# Minibinder mutants against a Pseudomonas DUF1064 protein

The target is a DUF1064 domain-containing protein from Pseudomonas.

Target sequence: MAGDEAKKPARGGGMKAMQALGRLEKGELNKTEEAYRAHLEVRRMAGEIVWYQFEPFRLVLAEKTTYAPDFLVQLASGHLEVHEVKGHWMEDARIKIKVAAKMFPVFKFIAVMKEGGSKGRDPSWKVEEF

Starting binder: NKEERERELVAKTREEAAKYFKKMAKIINASSLSEELKQELKSPYLGLVLQKLANMSLPEILANIEEVAKEAEKEVKKLIKELE

The predicted pose of the binder on its target:
């Protein structure tokens, strides 16, 4: 039970306090993001990933400029990674990831692009590291 | 060389930080909160830590990660008590 839509806490004191810590309200996953979430879930069931979270928080890159990662992933080793799901590369999106990777070196940043997976076939994911 | 030293420093920094990330996950998991709330609390903790570490050099992160993590730990513990 990931708790995305059906298990969100009520908006009483608990949810308000969580939002005060800067957590983003979750949006809906598009089809490519949902496919990647399913891929991450397989890895979690296999024990490679301890947990993952869609749209976990907002990183401040500059005054009034923020960057909202797609997924935060904790590996079994304890290390943290940000995974960005890209359907089509935009040059400005790559620039933001590069800036974020420099500013927040405690994370490993990767971008993943779906390859295949249409017409009922399982997708593979091309990885770019930053 | 310089690139090798930087990679070593990045790895050391991430390894040290991972200790505190694991500790906080244990604290959250030991609470009486629902499994959904336990999952939801992990990113706010990390957000607090990361904002304080923003723009620090790797040596500065290593020097400060313990203090930053402990302050964020206090905030998360307070939140756990409010939610329990």
């Amino acid at each position: 039970m990931a708790g995305d839509e059906a298990k969100k806490p009520a908006r009483g004191g608990g949810m308000k306090a969580m939002q005060a810590l800067g957590r983003l309200e979750k949006g809906e996953l598009n089809k490519t993001e949902e496919a990647y979430r399913a891929h991450l879930e397989v890895r979690r069931m296999a024990g490679e990933i301890v947990w993952y979270q869609f749209e976990p928080f907002r990183l401040v890159l500059a005054e009034k400029t923020t960057y909202a990662p797609d997924f935060l992933v904790q590996l079994a080793s304890g290390h943290l990674e940000v995974h960005e799901v890209k359907g089509h590369w935009m040059e400005d999106a790559r620039i933001k990831i590069k800036v974020a990777a420099k500013m927040f070196p405690v994370f490993k940043f990767i971008a993943v692009m779906k390859e295949g997976g249409s017409k009922g076939r399982d997708p593979s994911w091309k990885v770019e590291e930053f | 060389n310089k690139e090798e030293r930087e990679r070593e420093l990045v790895a050391k920094t991430r390894e040290e930080a991972a200790k505190y990330f694991k500790k906080m996950a244990k604290i959250i998991n030991a609470s009486s909160l629902s499994e959904e709330l336990k999952q939801e609390l992990k990113s706010p903790y990390l957000g607090l830590v990361l904002q304080k570490l923003a723009n620090m050099s790797l040596p500065e992160i290593l020097a400060n990660i313990e203090e930053v993590a402990k302050e964020a730990e206090k905030e998360v513990k307070k939140l756990i008590k409010e939610l329990e």

All structures and effects here come from comparing computed predictions, not from measurements.

## Binder helices 1 and 2

Q: Keep, cut or indifferent: Ala18→Thr with Glu40→Leu?

A: Cut; predicted binding worsens greatly against the starting binder, our first reference. Thr18 adds a hydrogen bond to target Gly78's backbone, while Leu40 trades a salt bridge with target Arg23 for contact with Leu24. Branched threonine may fit poorly so near the target backbone, but the contacts do not settle the cause.

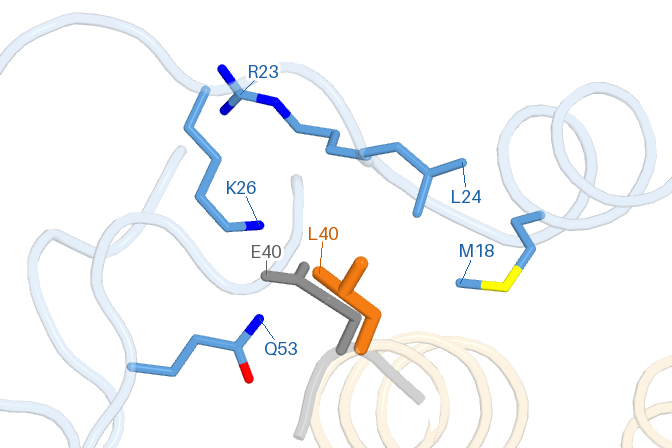
Glu40→Leu near target Met18, Arg23 and Leu24, with the old side chain gray, the new orange and target residues blue. In every panel, a dashed line is a polar contact in that particular model; the text goes by what most predictions agree on, which may be fewer bonds.

Q: True or false: Phe21→Arg with Gln39→Met costs binding.

A: True, the predicted loss is large. Arg21 hydrogen-bonds to target Gln74 but leaves Val106 and brings charge against Trp51 and Leu80, probably a poor match for that greasy surface. Met39 also forfeits a hydrogen bond to target Tyr52's backbone.

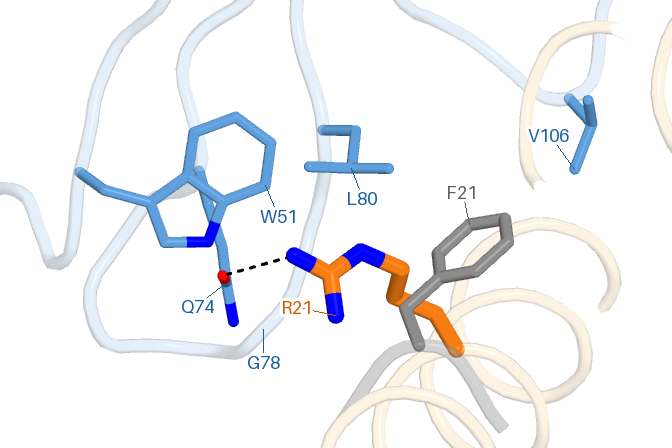
Phe21→Arg near target Trp51, Gln74, Leu80 and Val106.

Q: Is Arg14→Val with Lys22→His preferred over the reference?

A: No, the reference is predicted to bind far better. Arg14 hydrogen-bonds to the backbone of target Pro105 and Phe107, which valine's side chain cannot do. His22 loses contact with target Gly78, so both mutations may contribute.

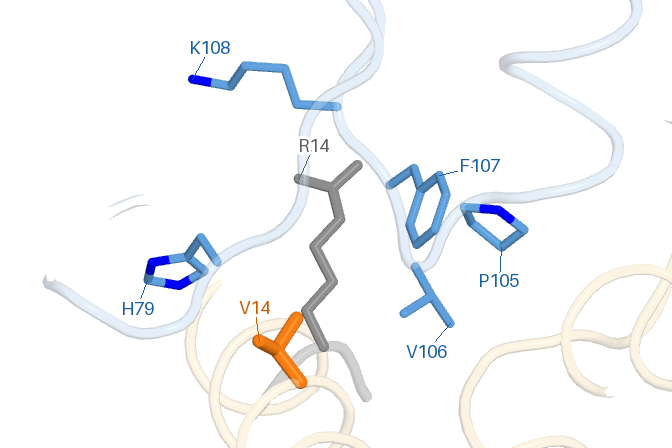
Arg14→Val near target His79, Pro105 and Phe107.

Q: Up, down or flat: where does Leu46→Ala with Leu79→Ala take binding?

A: Sharply up in the prediction, making this mutant the reference. The alanines give up the leucines' packing, against target Trp51 and Leu80 at position 46 and Met18 at 79. Meanwhile binder Phe21 reaches target Phe107, and binder Leu50 reaches target Leu59. Less bulk may let the helices seat better.

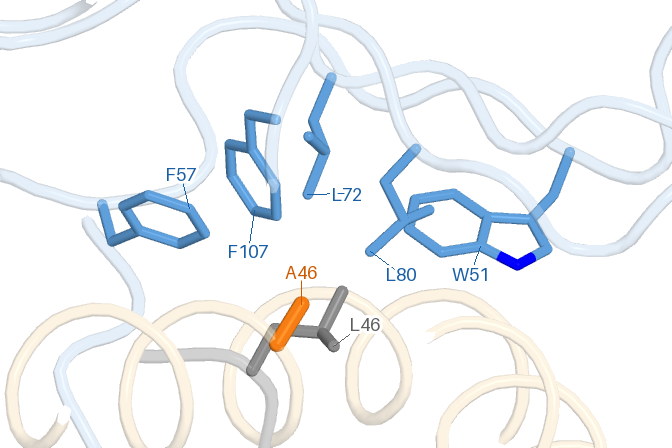
Leu46→Ala near target Trp51, Leu80 and Phe107.

Q: Does Glu40→Arg with Leu50→Tyr make the binder stick better?

A: No, predicted binding stays roughly level, and the reference stands. Arg40 exchanges the salt bridge to target Arg23 for a hydrogen bond to Leu24's backbone. Tyr50 retains leucine's hydrophobic partners and adds target Phe57 and a bond to Arg58's backbone, without net benefit.

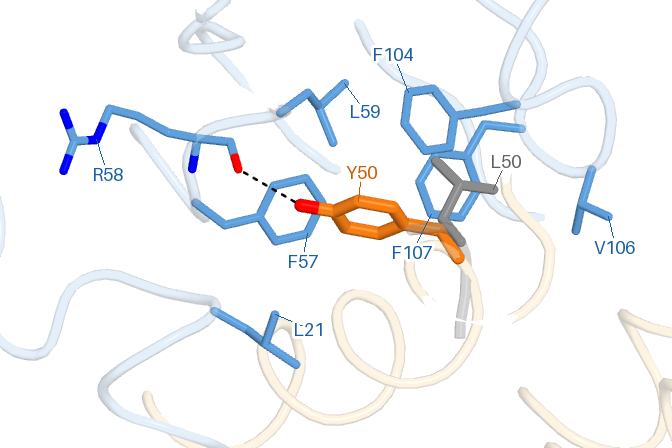
Leu50→Tyr near target Phe57, Arg58 and Phe104.

Q: Does Arg14→Gln with Gln51→Lys weaken or strengthen the association?

A: Neither, as modelled. Gln14 loses the bond to target Phe107 but still bonds to Pro105's backbone and touches Val106, perhaps preserving enough of arginine's role. Lys51 lets go of target Val60 and Phe104 at no evident cost.

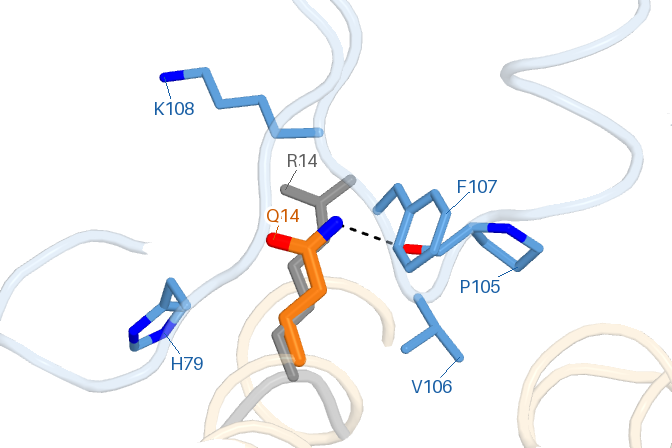
Arg14→Gln near target Pro105, Val106 and Phe107.

## Around target Arg23 and Pro56

Q: What is the call on Gln39→His with Ser43→Val: keep, cut or indifferent?

A: Indifferent; predicted binding is flat. His39 replaces a bond to target Tyr52's backbone with one to Gln53 and rests against Trp51. Val43 meets the same target residues as serine, so the exchange looks even.

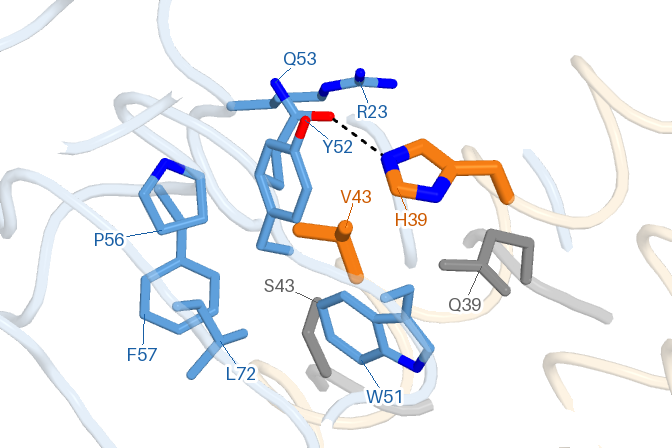
Ser43→Val and Gln39→His near target Trp51, Tyr52, Gln53 and Pro56.

Q: True or false: Glu40→Pro with Ser43→Arg sacrifices some binding.

A: True, computed binding falls. Pro40 loses target Met18 and Arg23 and, lacking an amide hydrogen, may strain helix 2. Arg43 bonds to the backbone of target Gly22 and Pro56, but whether it offsets or adds to the loss is unclear.

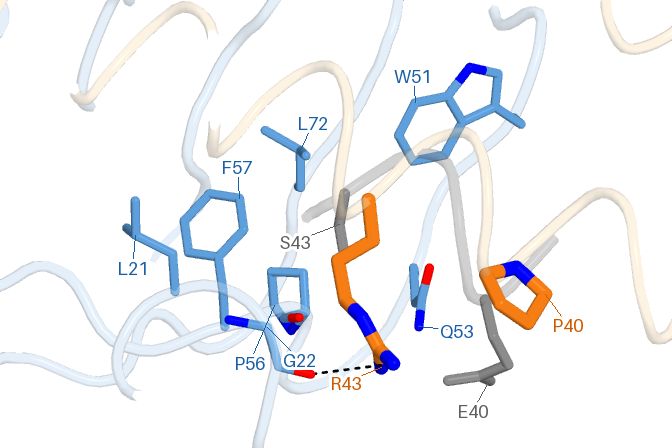
Ser43→Arg and Glu40→Pro near target Gly22, Gln53 and Pro56.

Q: Would Ala25→Ser with Pro44→Leu be preferred for engaging the target?

A: Yes, it is predicted to bind better and becomes the reference. Leu44 keeps proline's contacts with target Leu21 and Arg23 and adds Gly22, while Ser25, like alanine, only grazes target Gln74. Broader packing and a more regular helix are plausible reasons, though neither mutation is tested alone.

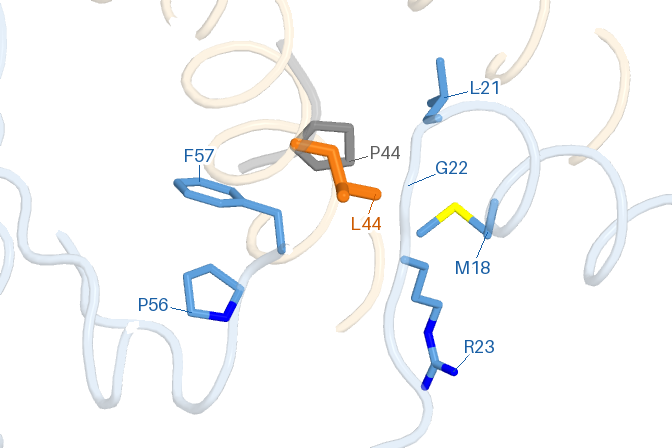
Pro44→Leu near target Leu21, Gly22 and Arg23.

Q: Is binding up, down or flat after Leu44→Thr with Gly47→Leu?

A: Flat, by prediction. Thr44 gives up leucine's packing but touches target Met18 and hydrogen-bonds to Arg23. Leu47 reaches target Leu21 and Phe57, where glycine offers almost nothing, possibly compensating.

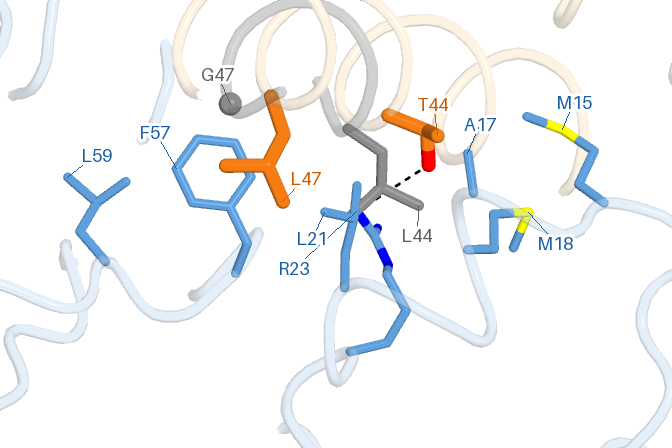
Leu44→Thr and Gly47→Leu near target Met18, Leu21, Arg23 and Phe57.

## Around target Phe57 and the Phe104–Phe107 loop

Q: Does Lys22→Arg with Leu50→Lys improve the binder's hold?

A: No, expected binding hardly moves. Arg22 preserves lysine's contacts with target Ser77 and Gly78. Lys50 still lies against target Leu59, Phe104 and Phe107, its hydrocarbon stem presumably standing in for leucine.

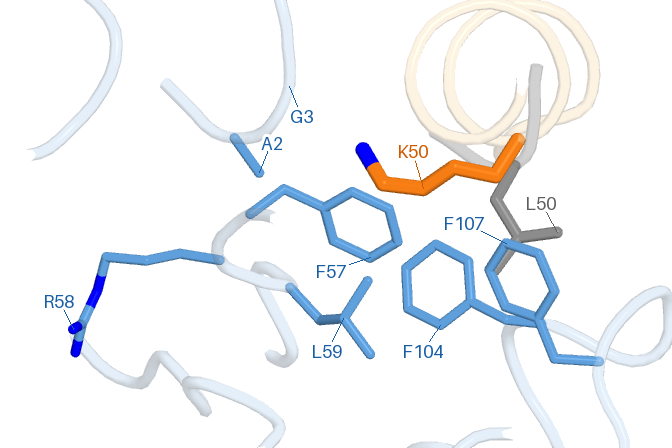
Leu50→Lys near target Phe57, Leu59, Phe104 and Phe107.

Q: Is the association strengthened or weakened by Arg14→Glu with Ala46→Leu?

A: Greatly weakened in the model, and the binder shifts position. Glu14 cannot donate arginine's hydrogen bonds to the backbone of target Pro105 and Phe107. Leu46 restores bulk against target Trp51 and Leu80 in place of alanine's contact with Phe107. Either could be responsible.

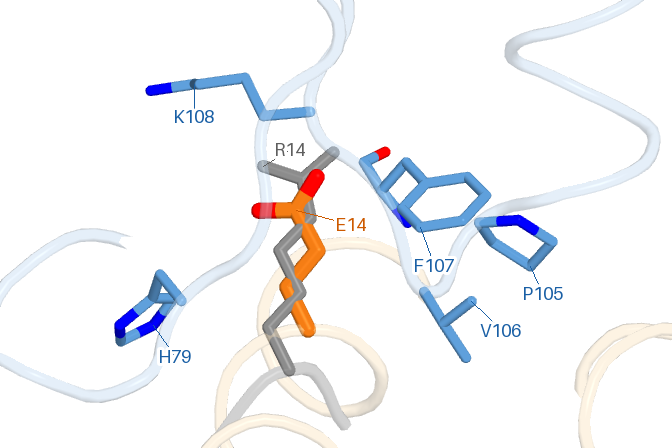
Arg14→Glu near target Pro105, Phe107 and Lys108.

Q: Keep, cut or indifferent: Leu48→Ile with Asn55→Ile?

A: Indifferent; computed binding is about the same. Ile48 sits more firmly against target Leu21. Position 55 still touches target Met103 but loses the hydrogen bond between their backbones, so the changes may cancel.

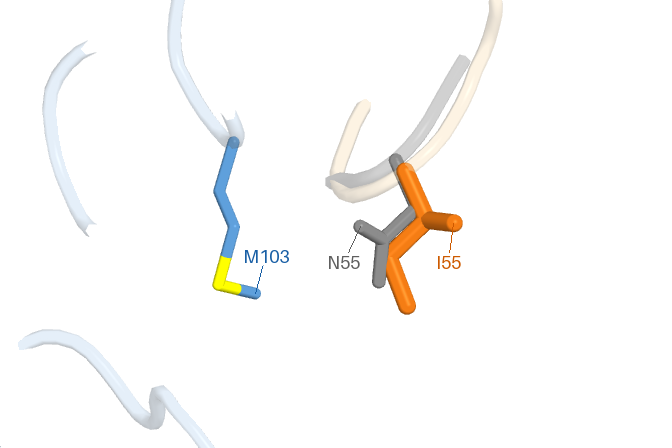
Asn55→Ile beside target Met103.

Q: True or false: Ala54→Tyr with Asn55→Leu reduces binding.

A: False; predicted binding is retained, although the binder moves. Tyr54 keeps target Phe104 and adds Met103 and a bond to Val60's backbone, perhaps making up for Leu55, which only brushes target Met103.

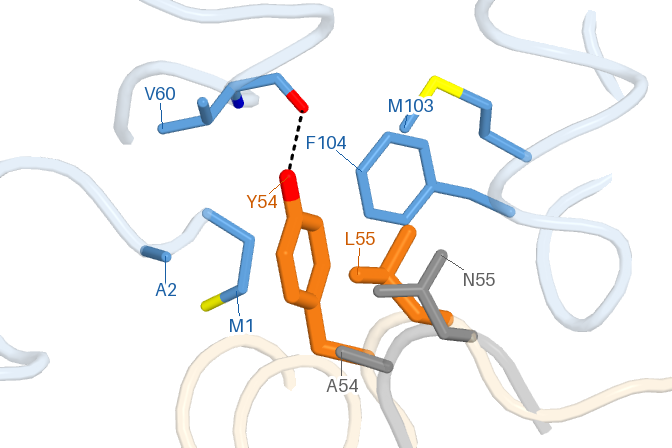
Ala54→Tyr and Asn55→Leu near target Val60, Met103 and Phe104, with the old binder overlaid on the new pose.

Q: Does Glu40→Met with Leu50→Val deserve preference over the reference?

A: No; neither is predicted to bind better. Met40 loses target Met18 and the Arg23 salt bridge, suggesting that this charge pair is dispensable here. The smaller Val50 leaves target Leu59 but still reaches Phe104, Val106 and Phe107.

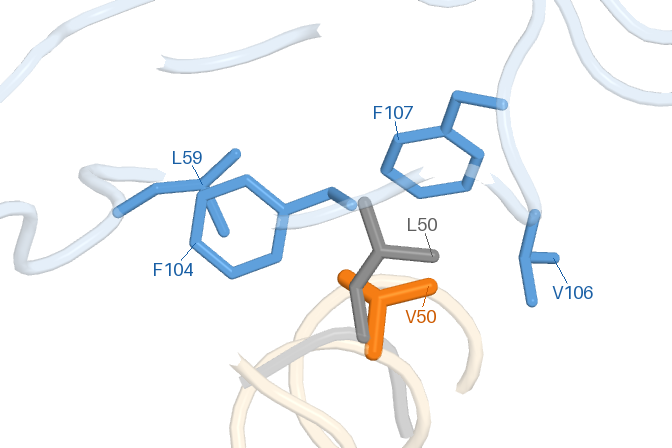
Leu50→Val near target Leu59, Phe104, Val106 and Phe107.

Q: Up, down or flat for Arg14→Ile with Leu44→Phe?

A: Predicted binding is far down. Ile14 touches target His79 and Val106 but makes neither of arginine's backbone hydrogen bonds. Phe44 moves from target Gly22 and Arg23 toward Ala17 and Met18. The earlier valine and glutamate mutants cast suspicion on position 14, without isolating it.

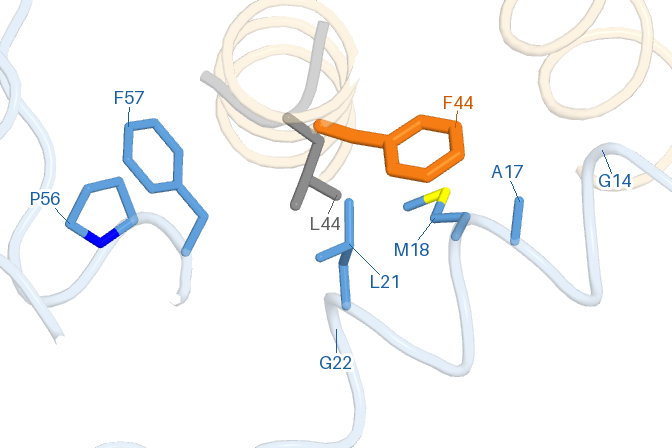
Leu44→Phe near target Ala17, Met18 and Leu21.

Q: Does the binder stick better with Gly47→Arg and Leu50→Ala?

A: Yes, predicted binding improves, and this mutant becomes the reference. Where glycine scarcely meets the target, Arg47 lies against target Gly22 and Phe57 and hydrogen-bonds to the backbones of Leu21 and Arg58. Ala50 retains only target Phe107. Arginine's reach across two target segments may supply the gain, with alanine possibly making room.

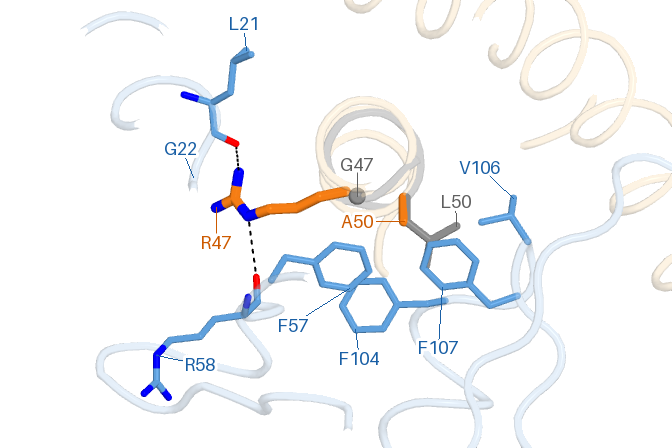
Leu50→Ala and Gly47→Arg near target Leu21, Phe57, Arg58 and Phe107.

## The whole interface

The last mutant is the best overall, predicted to bind far better than the start, with a confidently modelled interface. It carries Ala25→Ser, Pro44→Leu, Leu46→Ala, Gly47→Arg, Leu50→Ala and Leu79→Ala.

Final binder: NKEERERELVAKTREEAAKYFKKMSKIINASSLSEELKQELKSLYARLVAQKLANMSLPEILANIEEVAKEAEKEVKKAIKELE

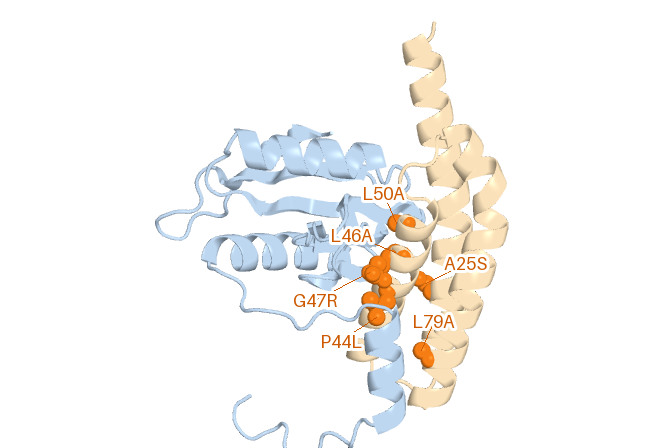
The final complex, with the target pale blue, the binder pale orange and side chains that differ from the start as orange spheres.

The predictions favor long hydrogen-bond donors that reach the target's backbone: binder Arg14 for target Pro105 and Phe107, with glutamine tolerated, and binder Arg47 for target Leu21 and Arg58. They also favor hydrophobic packing, with binder Phe21 against target Leu80 and binder Leu44 against target Met18 and Leu21, alongside small alanines at binder positions 46 and 79. Binder position 50 accepts varied side chains, and the salt bridge from position 40 appears optional.

Because the mutations come in pairs, the cautions are inferences. In the binder, the predictions argue against hydrophobic or acidic residues at 14, threonine at 18, arginine at 21, proline at 40 or 44, and leucine's bulk at 46.